Design review of a nanobody against a Streptomyces ANTAR domain-containing protein

The starting design is a nanobody (VHH) that lies against a helical face of its target, an ANTAR domain-containing protein from Streptomyces. The target sequence may represent only one domain.

Target sequence: MTAPDGAGGVPWSRSVRAQADNLREQAGRLRASADAVTLLGEEGTVLRQRILTHADRAETAARSLERAAESLLGHEAVLAALARKRRESGGAPRIG

Starting nanobody: QVQLVESGGGLVQPGGSLRLSCVASGFTISGDPMNWFRQAPGKEREFVAGVTFSGAFTYYADSVKGRFTVSRDDAKNTVYLQMNSLKPEDTGVYYCKRTDADTLESLWGQGTQVTVSS

In silico complex, binder last:
């Protein structure tokens, strides 16, 4: 088995993308929490700013995982193509 | 010698626009949340707008929502405040602020004057 084959399970690129999606969902929940802050004055502003900083950290991590998933997808395609060529040539009879 | 230097202020008529710039030197703003504050004569300094460290989220005082836009360009080490539909109550000195998220230490600029008057 090669990692990009994924014959018995989810390809690595899709698994990594699912993790990115989870982080974006968490960033969305954090943004909603920031919007729900009803504390007035500077204390409410500071709390909202801190919550949005955490949302940004989650969003930033998600973008990094998306880039990794794209790279893995490309690698998986190359490895799949190489494996196909080996199966095609390895079974061919040699005359001569 | 770290500093923040604001520019772009001036005199403008009600309804007009201004774009403020805040340039950092001696450090990079990459990784830091950045904020704008303003202070009118005889009043306390008040929060105006902020942008998170990557730029993914912006947040505003209610009095400026829909009229002002904060943004950052980390490659130029600069934060901007686009101010549209200016009103006389927007008059004041505008300050850029960097707050270290971990230590809570603040670095303030010197300010740029914005005057909205007919």
């Amino acid at each position: 088995m090669t990692a990009p084959d994924g014959a018995g399970g989810v390809p690595w690129s899709r698994s990594v993308r699912a993790q990115a999606d989870n982080l974006r969902e968490q960033a969305g929940r954090l943004r909603a929490s920031a919007d729900a802050v009803t504390l007035l004055g500077e204390e409410g502003t500071v709390l909202r700013q801190r919550i949005l900083t955490h949302a940004d950290r989650a969003e930033t991590a998600a973008r990094s995982l998306e880039r990794a998933a794209e790279s893995l997808l490309g690698h998986e395609a190359v490895l799949a193509a190489l494996a196909r060529k080996r199966r095609e040539s390895g079974g061919a009879p040699r005359i001569g | 010698q770290v500093q923040l230097v604001e520019s772009g202020g001036g005199l403008v008529q009600p309804g007009g626009s201004l774009r403020l710039s805040c340039v950092a030197s001696g450090f990079t703003i990459s990784g830091d949340p950045m904020n704008w504050f303003r202070q009118a004569p005889g009043k306390e300094r008040e929060f105006v707008a902020g942008v998170t460290f990557s730029g993914a989220f912006t947040y505003y005082a209610d009095s400026v929502k829909g009229r002002f836009t904060v943004s950052r360009d980390d490659a130029k080490n600069t934060v901007y405040l686009q101010m549209n539909s200016l009103k006389p109550e927007d008059t004041g000195v505008y300050y850029c602020k960097r707050t270290d998220a971990d230590t809570l230490e603040s670095l303030w600029g010197q300010g740029t004057q914005v005057t909205v008057s007919s």

All structures here are computed, as is every verdict on whether binding rises, falls or holds steady; nothing was measured. Numbering runs sequentially along each chain and follows no antibody scheme.

At the outset, the nanobody makes most of its contacts through CDR2. Its Thr52, Phe53 and Ser54 all hydrogen-bond to target Asp56, and Thr52 also touches target Leu52. The Phe53 ring lies against target Thr53, Asp56, Arg57 and Thr60, and the Phe57 ring against target Arg31, Leu52, Ala55 and Asp56. Binder Tyr59 meets target Gln49 and Leu52, while framework Phe47 rests on target Thr45. Each mutant changes the nanobody and is compared with the template, the best design up to that point.

1. Gly55Leu is expected to be a much weaker binder. In the template, this CDR2 glycine only grazes target Asp56, and with leucine the complex cannot be modelled reliably. Little direct contact is at stake, so the loop may need glycine's small size or backbone freedom to turn here.

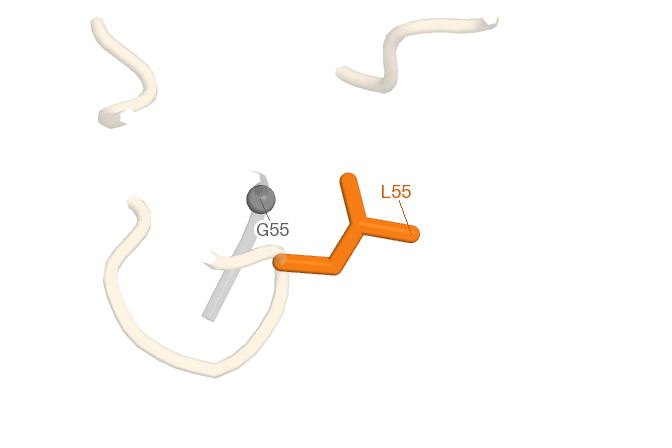
Gly55Leu is overlaid on the template's pose with no target residue near enough to draw, in a close-up scheme of gray for old side chains, orange for new and blue for target residues. Dashes in these pictures mark polar contacts in a single prediction; a bond that most other predictions lack is treated as absent in the text.

2. Phe53Lys with Ser54Leu is predicted to be damaging. No dependable pose emerges. Lysine replaces the CDR2 ring with a positive charge near target Arg57, and leucine lacks the hydroxyl that serine offers target Asp56. Either could be responsible.

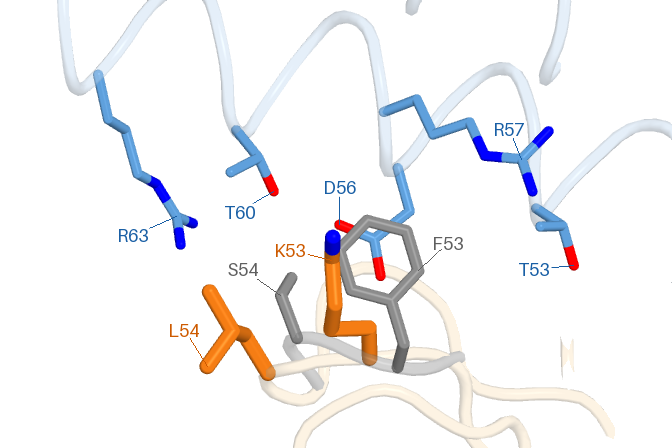
Phe53Lys and Ser54Leu are overlaid on the template's pose beside target Thr53, Asp56, Arg57, Thr60 and Arg63.

3. With Pro33Asn, the modelled interface improves. The CDR1 proline had no consistent contact, whereas asparagine hydrogen-bonds to target Thr53, a natural pairing of amide and hydroxyl. CDR3 also engages target Arg57, through a backbone hydrogen bond from Ala101 and a salt bridge from Asp102. The benefit may therefore come partly from how the neighboring loop settles. This mutant becomes the template.

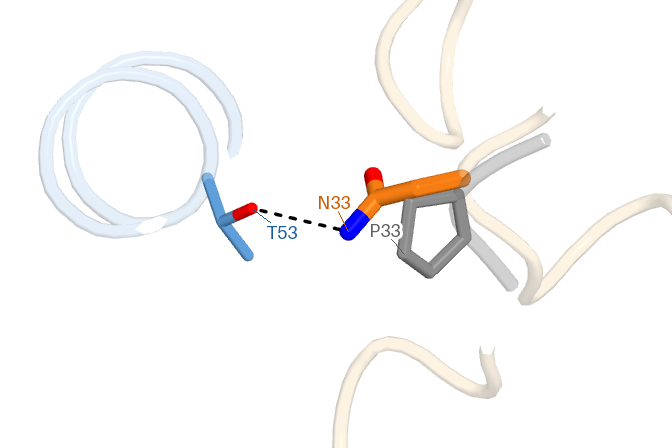
Pro33Asn is shown with target Thr53.

4. Ser54Asn with Gly55Lys is predicted to be severely damaging. The binder's serine held target Asp56 through both backbone and side chain, with the glycine just alongside; the mutant has no trustworthy placement. Losing glycine was costly by itself in mutant 1, so this says little about asparagine.

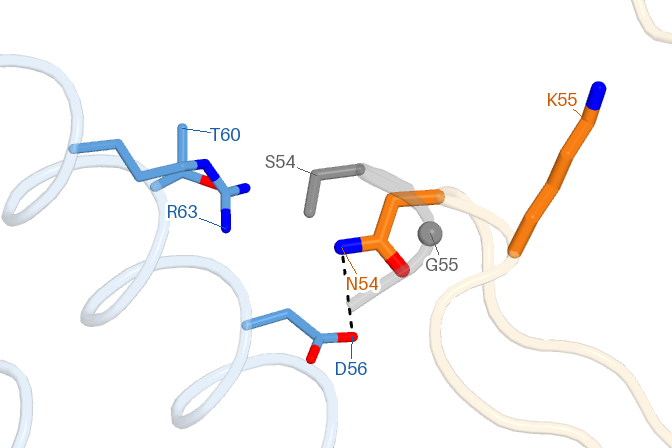
Ser54Asn and Gly55Lys appear with target Asp56, Thr60 and Arg63.

5. Combining Asn33His and Phe53Arg makes the modelled interface deteriorate sharply. Both original residues contacted target Thr53, one by hydrogen bonding and one by packing, and the mutant's position is uncertain. Histidine may be too bulky, or arginine may be repelled by target Arg57.

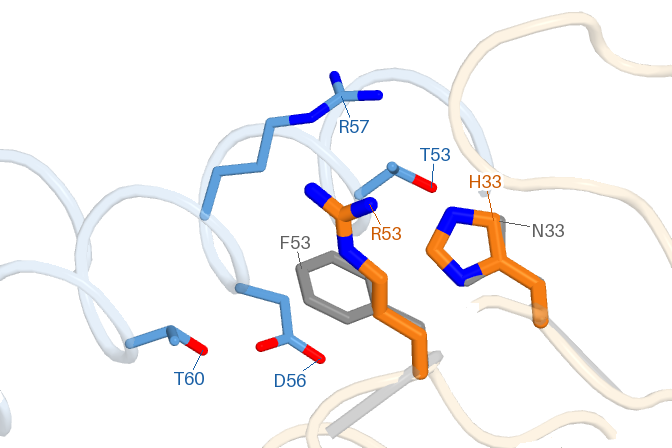
Asn33His and Phe53Arg are overlaid on the template's pose near target Thr53, Asp56, Arg57 and Thr60.

6. Phe53Gly is expected to bind far more weakly. Glycine retains only a faint contact with target Asp56, giving up both the backbone hydrogen bond and the ring's packing against target Thr53, Asp56 and Arg57. As a lone change, it suggests that the ring supplies contact surface and also helps position the CDR2 backbone.

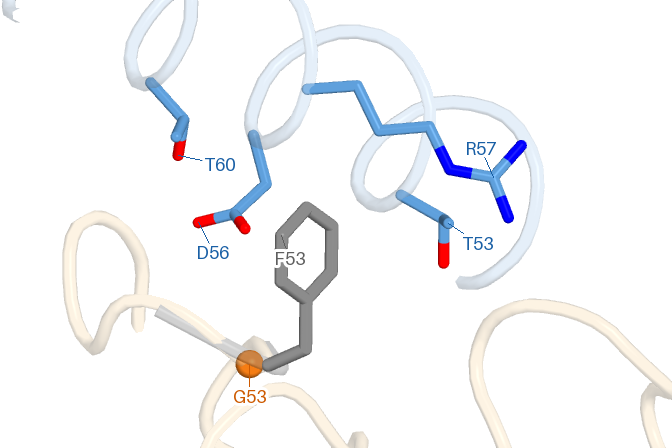
Phe53Gly is shown against target Thr53, Asp56, Arg57 and Thr60.

7. For Phe53Lys with Ser54Lys, the prediction is heavy damage. The ring packing and serine hydrogen bonds give way to an unresolved pose. Lysines might seem suited to acidic target Asp56, but target Arg57 and Arg63 are nearby, and long flexible chains are probably poor substitutes for a ring and a short hydroxyl group.

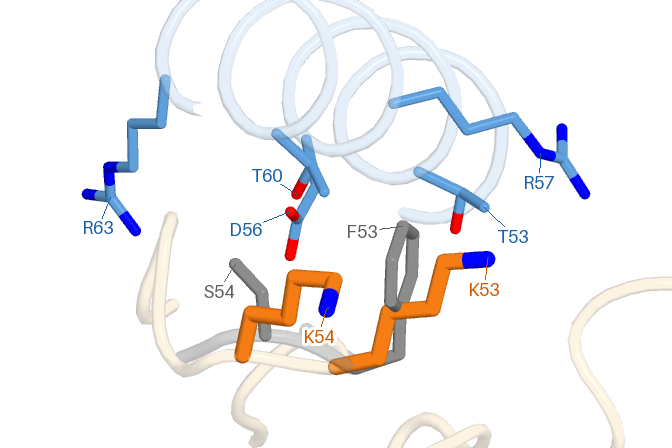
Phe53Lys and Ser54Lys are overlaid on the template's pose with target Thr53, Asp56, Arg57, Thr60 and Arg63.

8. Asn33Val with Phe57Ile is expected to be a weaker binder. Valine touches target Gln49 and Thr53 but cannot make asparagine's hydrogen bond. In CDR2, isoleucine reaches the same target residues as phenylalanine: Arg31, Leu52, Ala55 and Asp56. The cost could lie in the missing bond, a poorer fit without the flat ring, or both.

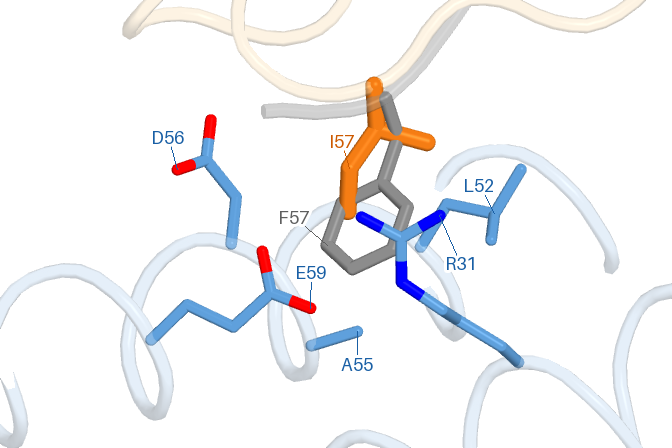
Phe57Ile is shown among target Arg31, Leu52, Ala55, Asp56 and Glu59.

9. Asp102Asn is predicted to be tolerated, with essentially no change. The CDR3 salt bridge to target Arg57 dwindles to a slight contact once the charge is gone. That pairing apparently adds little, perhaps because water competes for both partners. The template keeps Asp102.

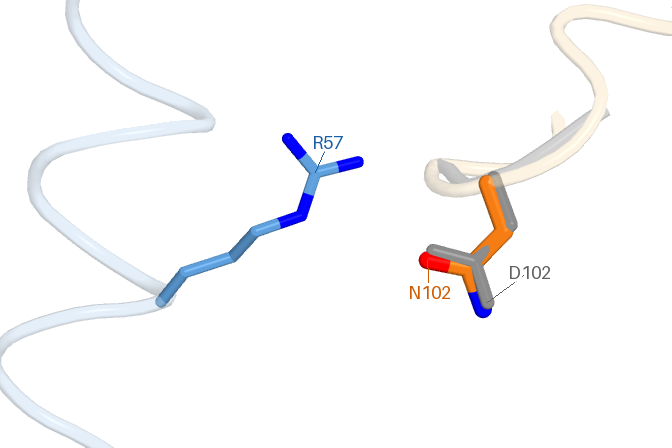
Asp102Asn is shown with target Arg57.

10. Tyr59Leu with Ala101Pro is predicted to be advantageous. Leucine keeps tyrosine's contacts with target Gln49 and Leu52 and adds target Arg48, plausibly fitting against the nonpolar parts of these side chains. Proline preserves alanine's backbone hydrogen bond to target Arg57 and may stiffen CDR3. Their contributions cannot be separated, and both enter the template.

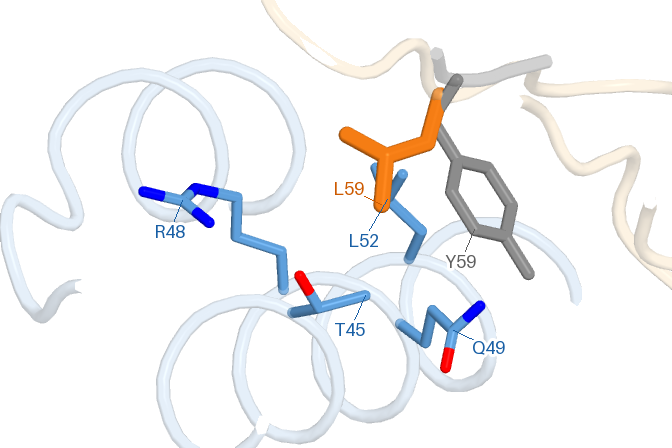
Tyr59Leu appears beside target Thr45, Arg48, Gln49 and Leu52.

11. With Phe57Leu and Leu59Ser, the modelled interface deteriorates greatly. The original side chains both lay against target Leu52, and the smaller pair yields no credible pose. Shrinking both, and making one polar, probably leaves this hydrophobic patch poorly covered.

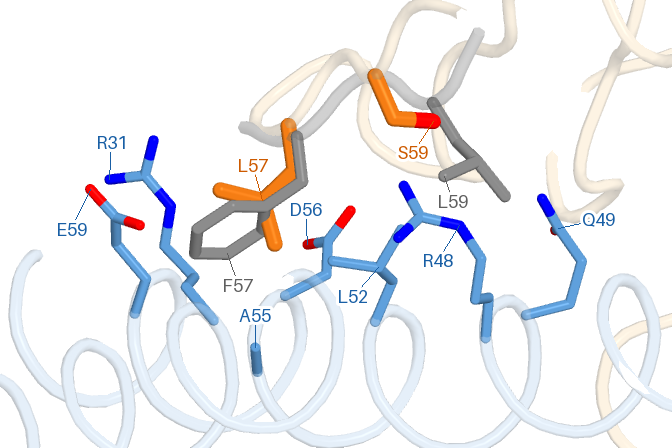
Phe57Leu and Leu59Ser are shown with target Arg31, Arg48, Gln49, Leu52, Ala55, Asp56 and Glu59.

12. Ser54His with Pro101Trp is expected to be a far weaker binder. In the current template, Ser54 hydrogen-bonds to target Arg63 as well as Asp56, and Pro101 holds target Arg57 through its backbone. The mutant cannot be placed with confidence. Either larger side chain may crowd a close polar contact.

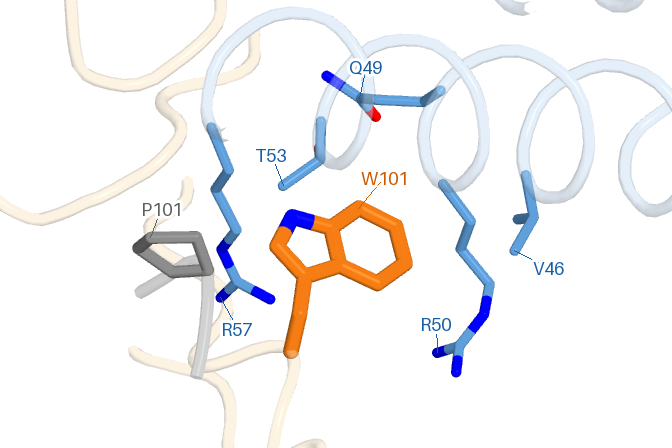
Pro101Trp is shown near target Val46, Gln49, Arg50, Thr53 and Arg57.

13. Thr52Arg with Phe53Gln is predicted to do major damage. The binder's threonine fitted against target Leu52 while hydrogen-bonding to target Asp56, and the mutant has no settled pose. Arginine may be too long for that spot, although losing the neighboring ring could be explanation enough.

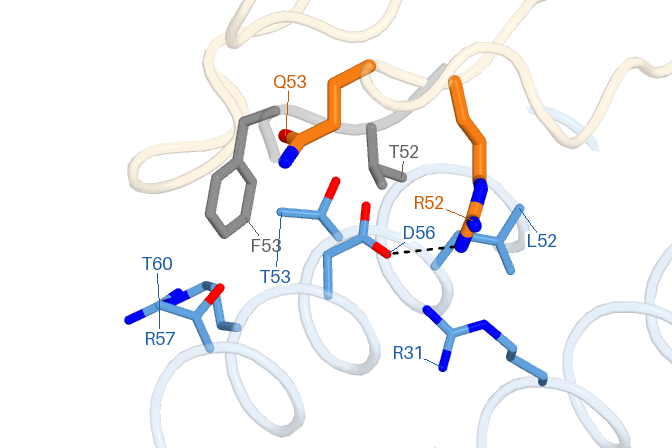
Thr52Arg and Phe53Gln appear with target Arg31, Leu52, Thr53, Asp56, Arg57 and Thr60.

14. Thr52Lys with Pro101Tyr brings a steep deterioration of the modelled interface. Without a reliable pose, the former hydrogen bonds to target Asp56 and Arg57 cannot be traced. Phe53 is intact this time, which points to limited room at binder position 52, position 101 or both.

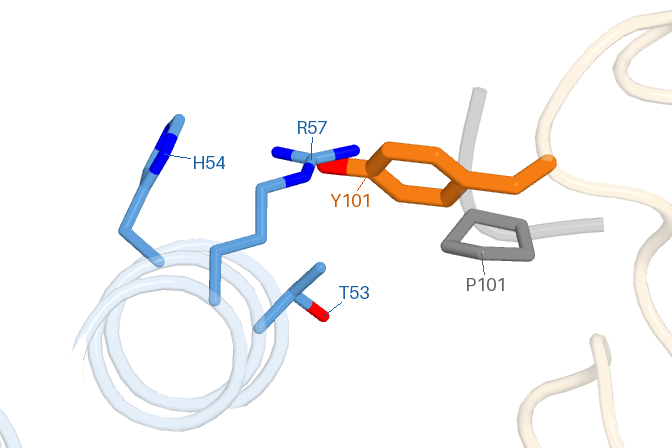
Pro101Tyr is overlaid on the template's pose beside target Thr53, His54 and Arg57.

15. Ala56Gly with Leu59Tyr is expected to bind much more weakly. The CDR2 alanine rested against target Glu59, whereas glycine only brushes target Asp56 and Glu59. The restored tyrosine meets target Gln49 and Leu52 but loses Arg48. This fits an advantage for leucine, though glycine could also loosen the loop.

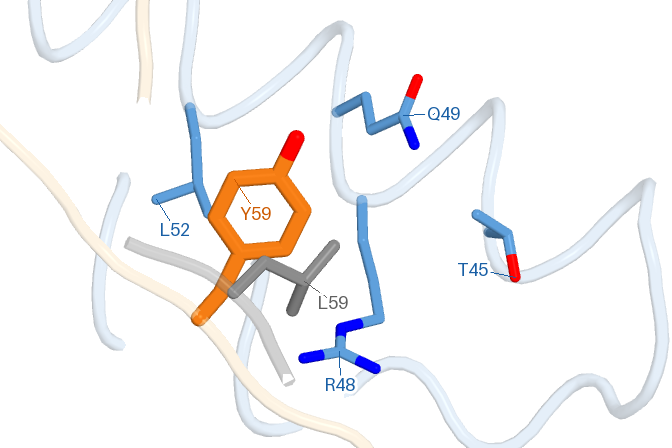
Leu59Tyr is shown with target Thr45, Arg48, Gln49 and Leu52.

16. Phe53Thr with Phe57Met is predicted to be highly damaging. Threonine keeps the backbone bond to target Asp56 and adds a side-chain one, but loses the ring's packing. Methionine touches the same residues as its predecessor. Binder Ser54 lets go of target Arg63, and binder Pro101 now merely leans on target Arg57. Extra hydrogen bonding does not appear to repay the loss of both rings.

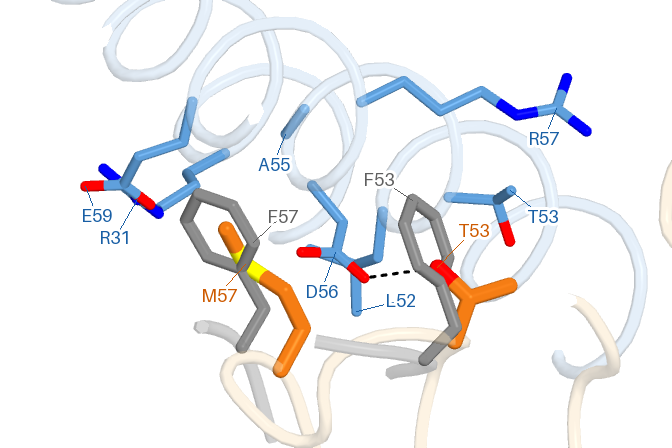
Phe53Thr and Phe57Met are shown among target Arg31, Leu52, Thr53, Ala55, Asp56, Arg57 and Glu59.

17. Given Phe57Ile and Leu104Gly, the modelled interface deteriorates badly. Isoleucine again retains the ring's neighbors, CDR3 position 104 loses a marginal contact with target Arg50, and binder Ser54 loses its bond to target Arg63. These small differences do not readily explain so large a drop; fit or loop shape may be involved.

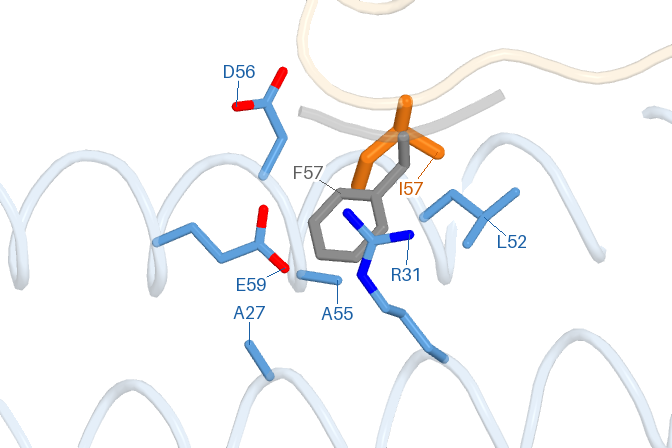
Phe57Ile appears with target Ala27, Arg31, Leu52, Ala55, Asp56 and Glu59.

18. Asn33Ser with Ala56Asn is expected to be a weaker binder. The shorter serine hardly reaches target Thr53 and loses the hydrogen bond. Asparagine at binder position 56 keeps contact with target Glu59 and bonds to target Asp56, Thr60 and Arg63. Binder Ser54 switches from target Arg63 to Thr60, binder Phe57 gains target Glu59, and binder Pro101 loses its bond to target Arg57. The richer CDR2 network seemingly fails to offset the losses in CDR1 and CDR3.

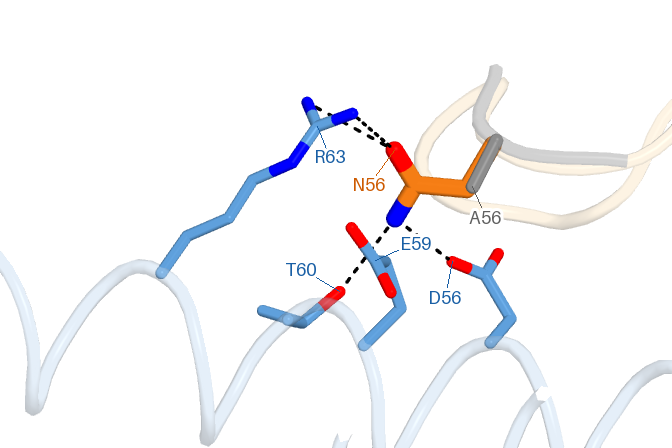
Ala56Asn is shown with target Asp56, Glu59, Thr60 and Arg63.

19. Phe53Asn is predicted to be very damaging. Asparagine stays against target Asp56 and keeps the backbone bond, but no longer covers target Thr53 and Arg57. Binder Ser54 gains a bond to target Thr60, and binder Ala56 touches and bonds to target Asp56. Meanwhile, binder Leu59 leaves target Leu52 and binder Pro101 loses its bond to target Arg57. These scattered shifts suggest that the ring helps seat the whole nanobody.

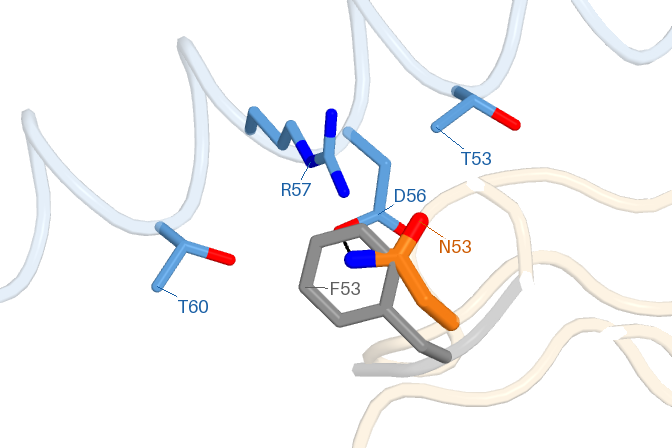
Phe53Asn is shown against target Thr53, Asp56, Arg57 and Thr60.

The best design overall is mutant 10, which carries Pro33Asn, Tyr59Leu and Ala101Pro. It is expected to be a much stronger binder than the starting design, and its interface is modelled with confidence.

Final nanobody: QVQLVESGGGLVQPGGSLRLSCVASGFTISGDNMNWFRQAPGKEREFVAGVTFSGAFTLYADSVKGRFTVSRDDAKNTVYLQMNSLKPEDTGVYYCKRTDPDTLESLWGQGTQVTVSS

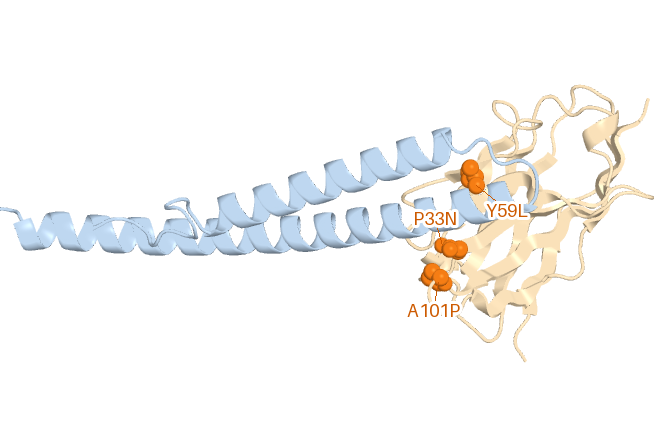
The final complex shows the target in pale blue and the nanobody in pale orange, with side chains that differ from the start as orange spheres.

For this target, the predictions favor a compact CDR2 that surrounds target Asp56 with hydrogen bonds and flanks it with aromatic rings. The clearest preferences are binder Phe53, covering target Thr53 and Arg57, and binder Gly55 in the turn. The short hydroxyl side chains of binder Thr52 and Ser54, along with Ala56 and the Phe57 ring, also look worth keeping, though they were only replaced in combinations.

Around that core, the models favor binder Asn33, whose amide reaches target Thr53, and the pairing of binder Leu59, against target Arg48, Gln49 and Leu52, with binder Pro101, whose backbone holds target Arg57. Binder Asn35 bonds to target Gln49 and binder Phe47 rests on target Thr45, but neither was varied. The charge at binder position 102 appears optional.

The predictions argue against long or bulky side chains at binder positions 52, 54, 55 and 101, and against trading either CDR2 ring for a smaller or charged residue, even when the exchange brings extra hydrogen bonds.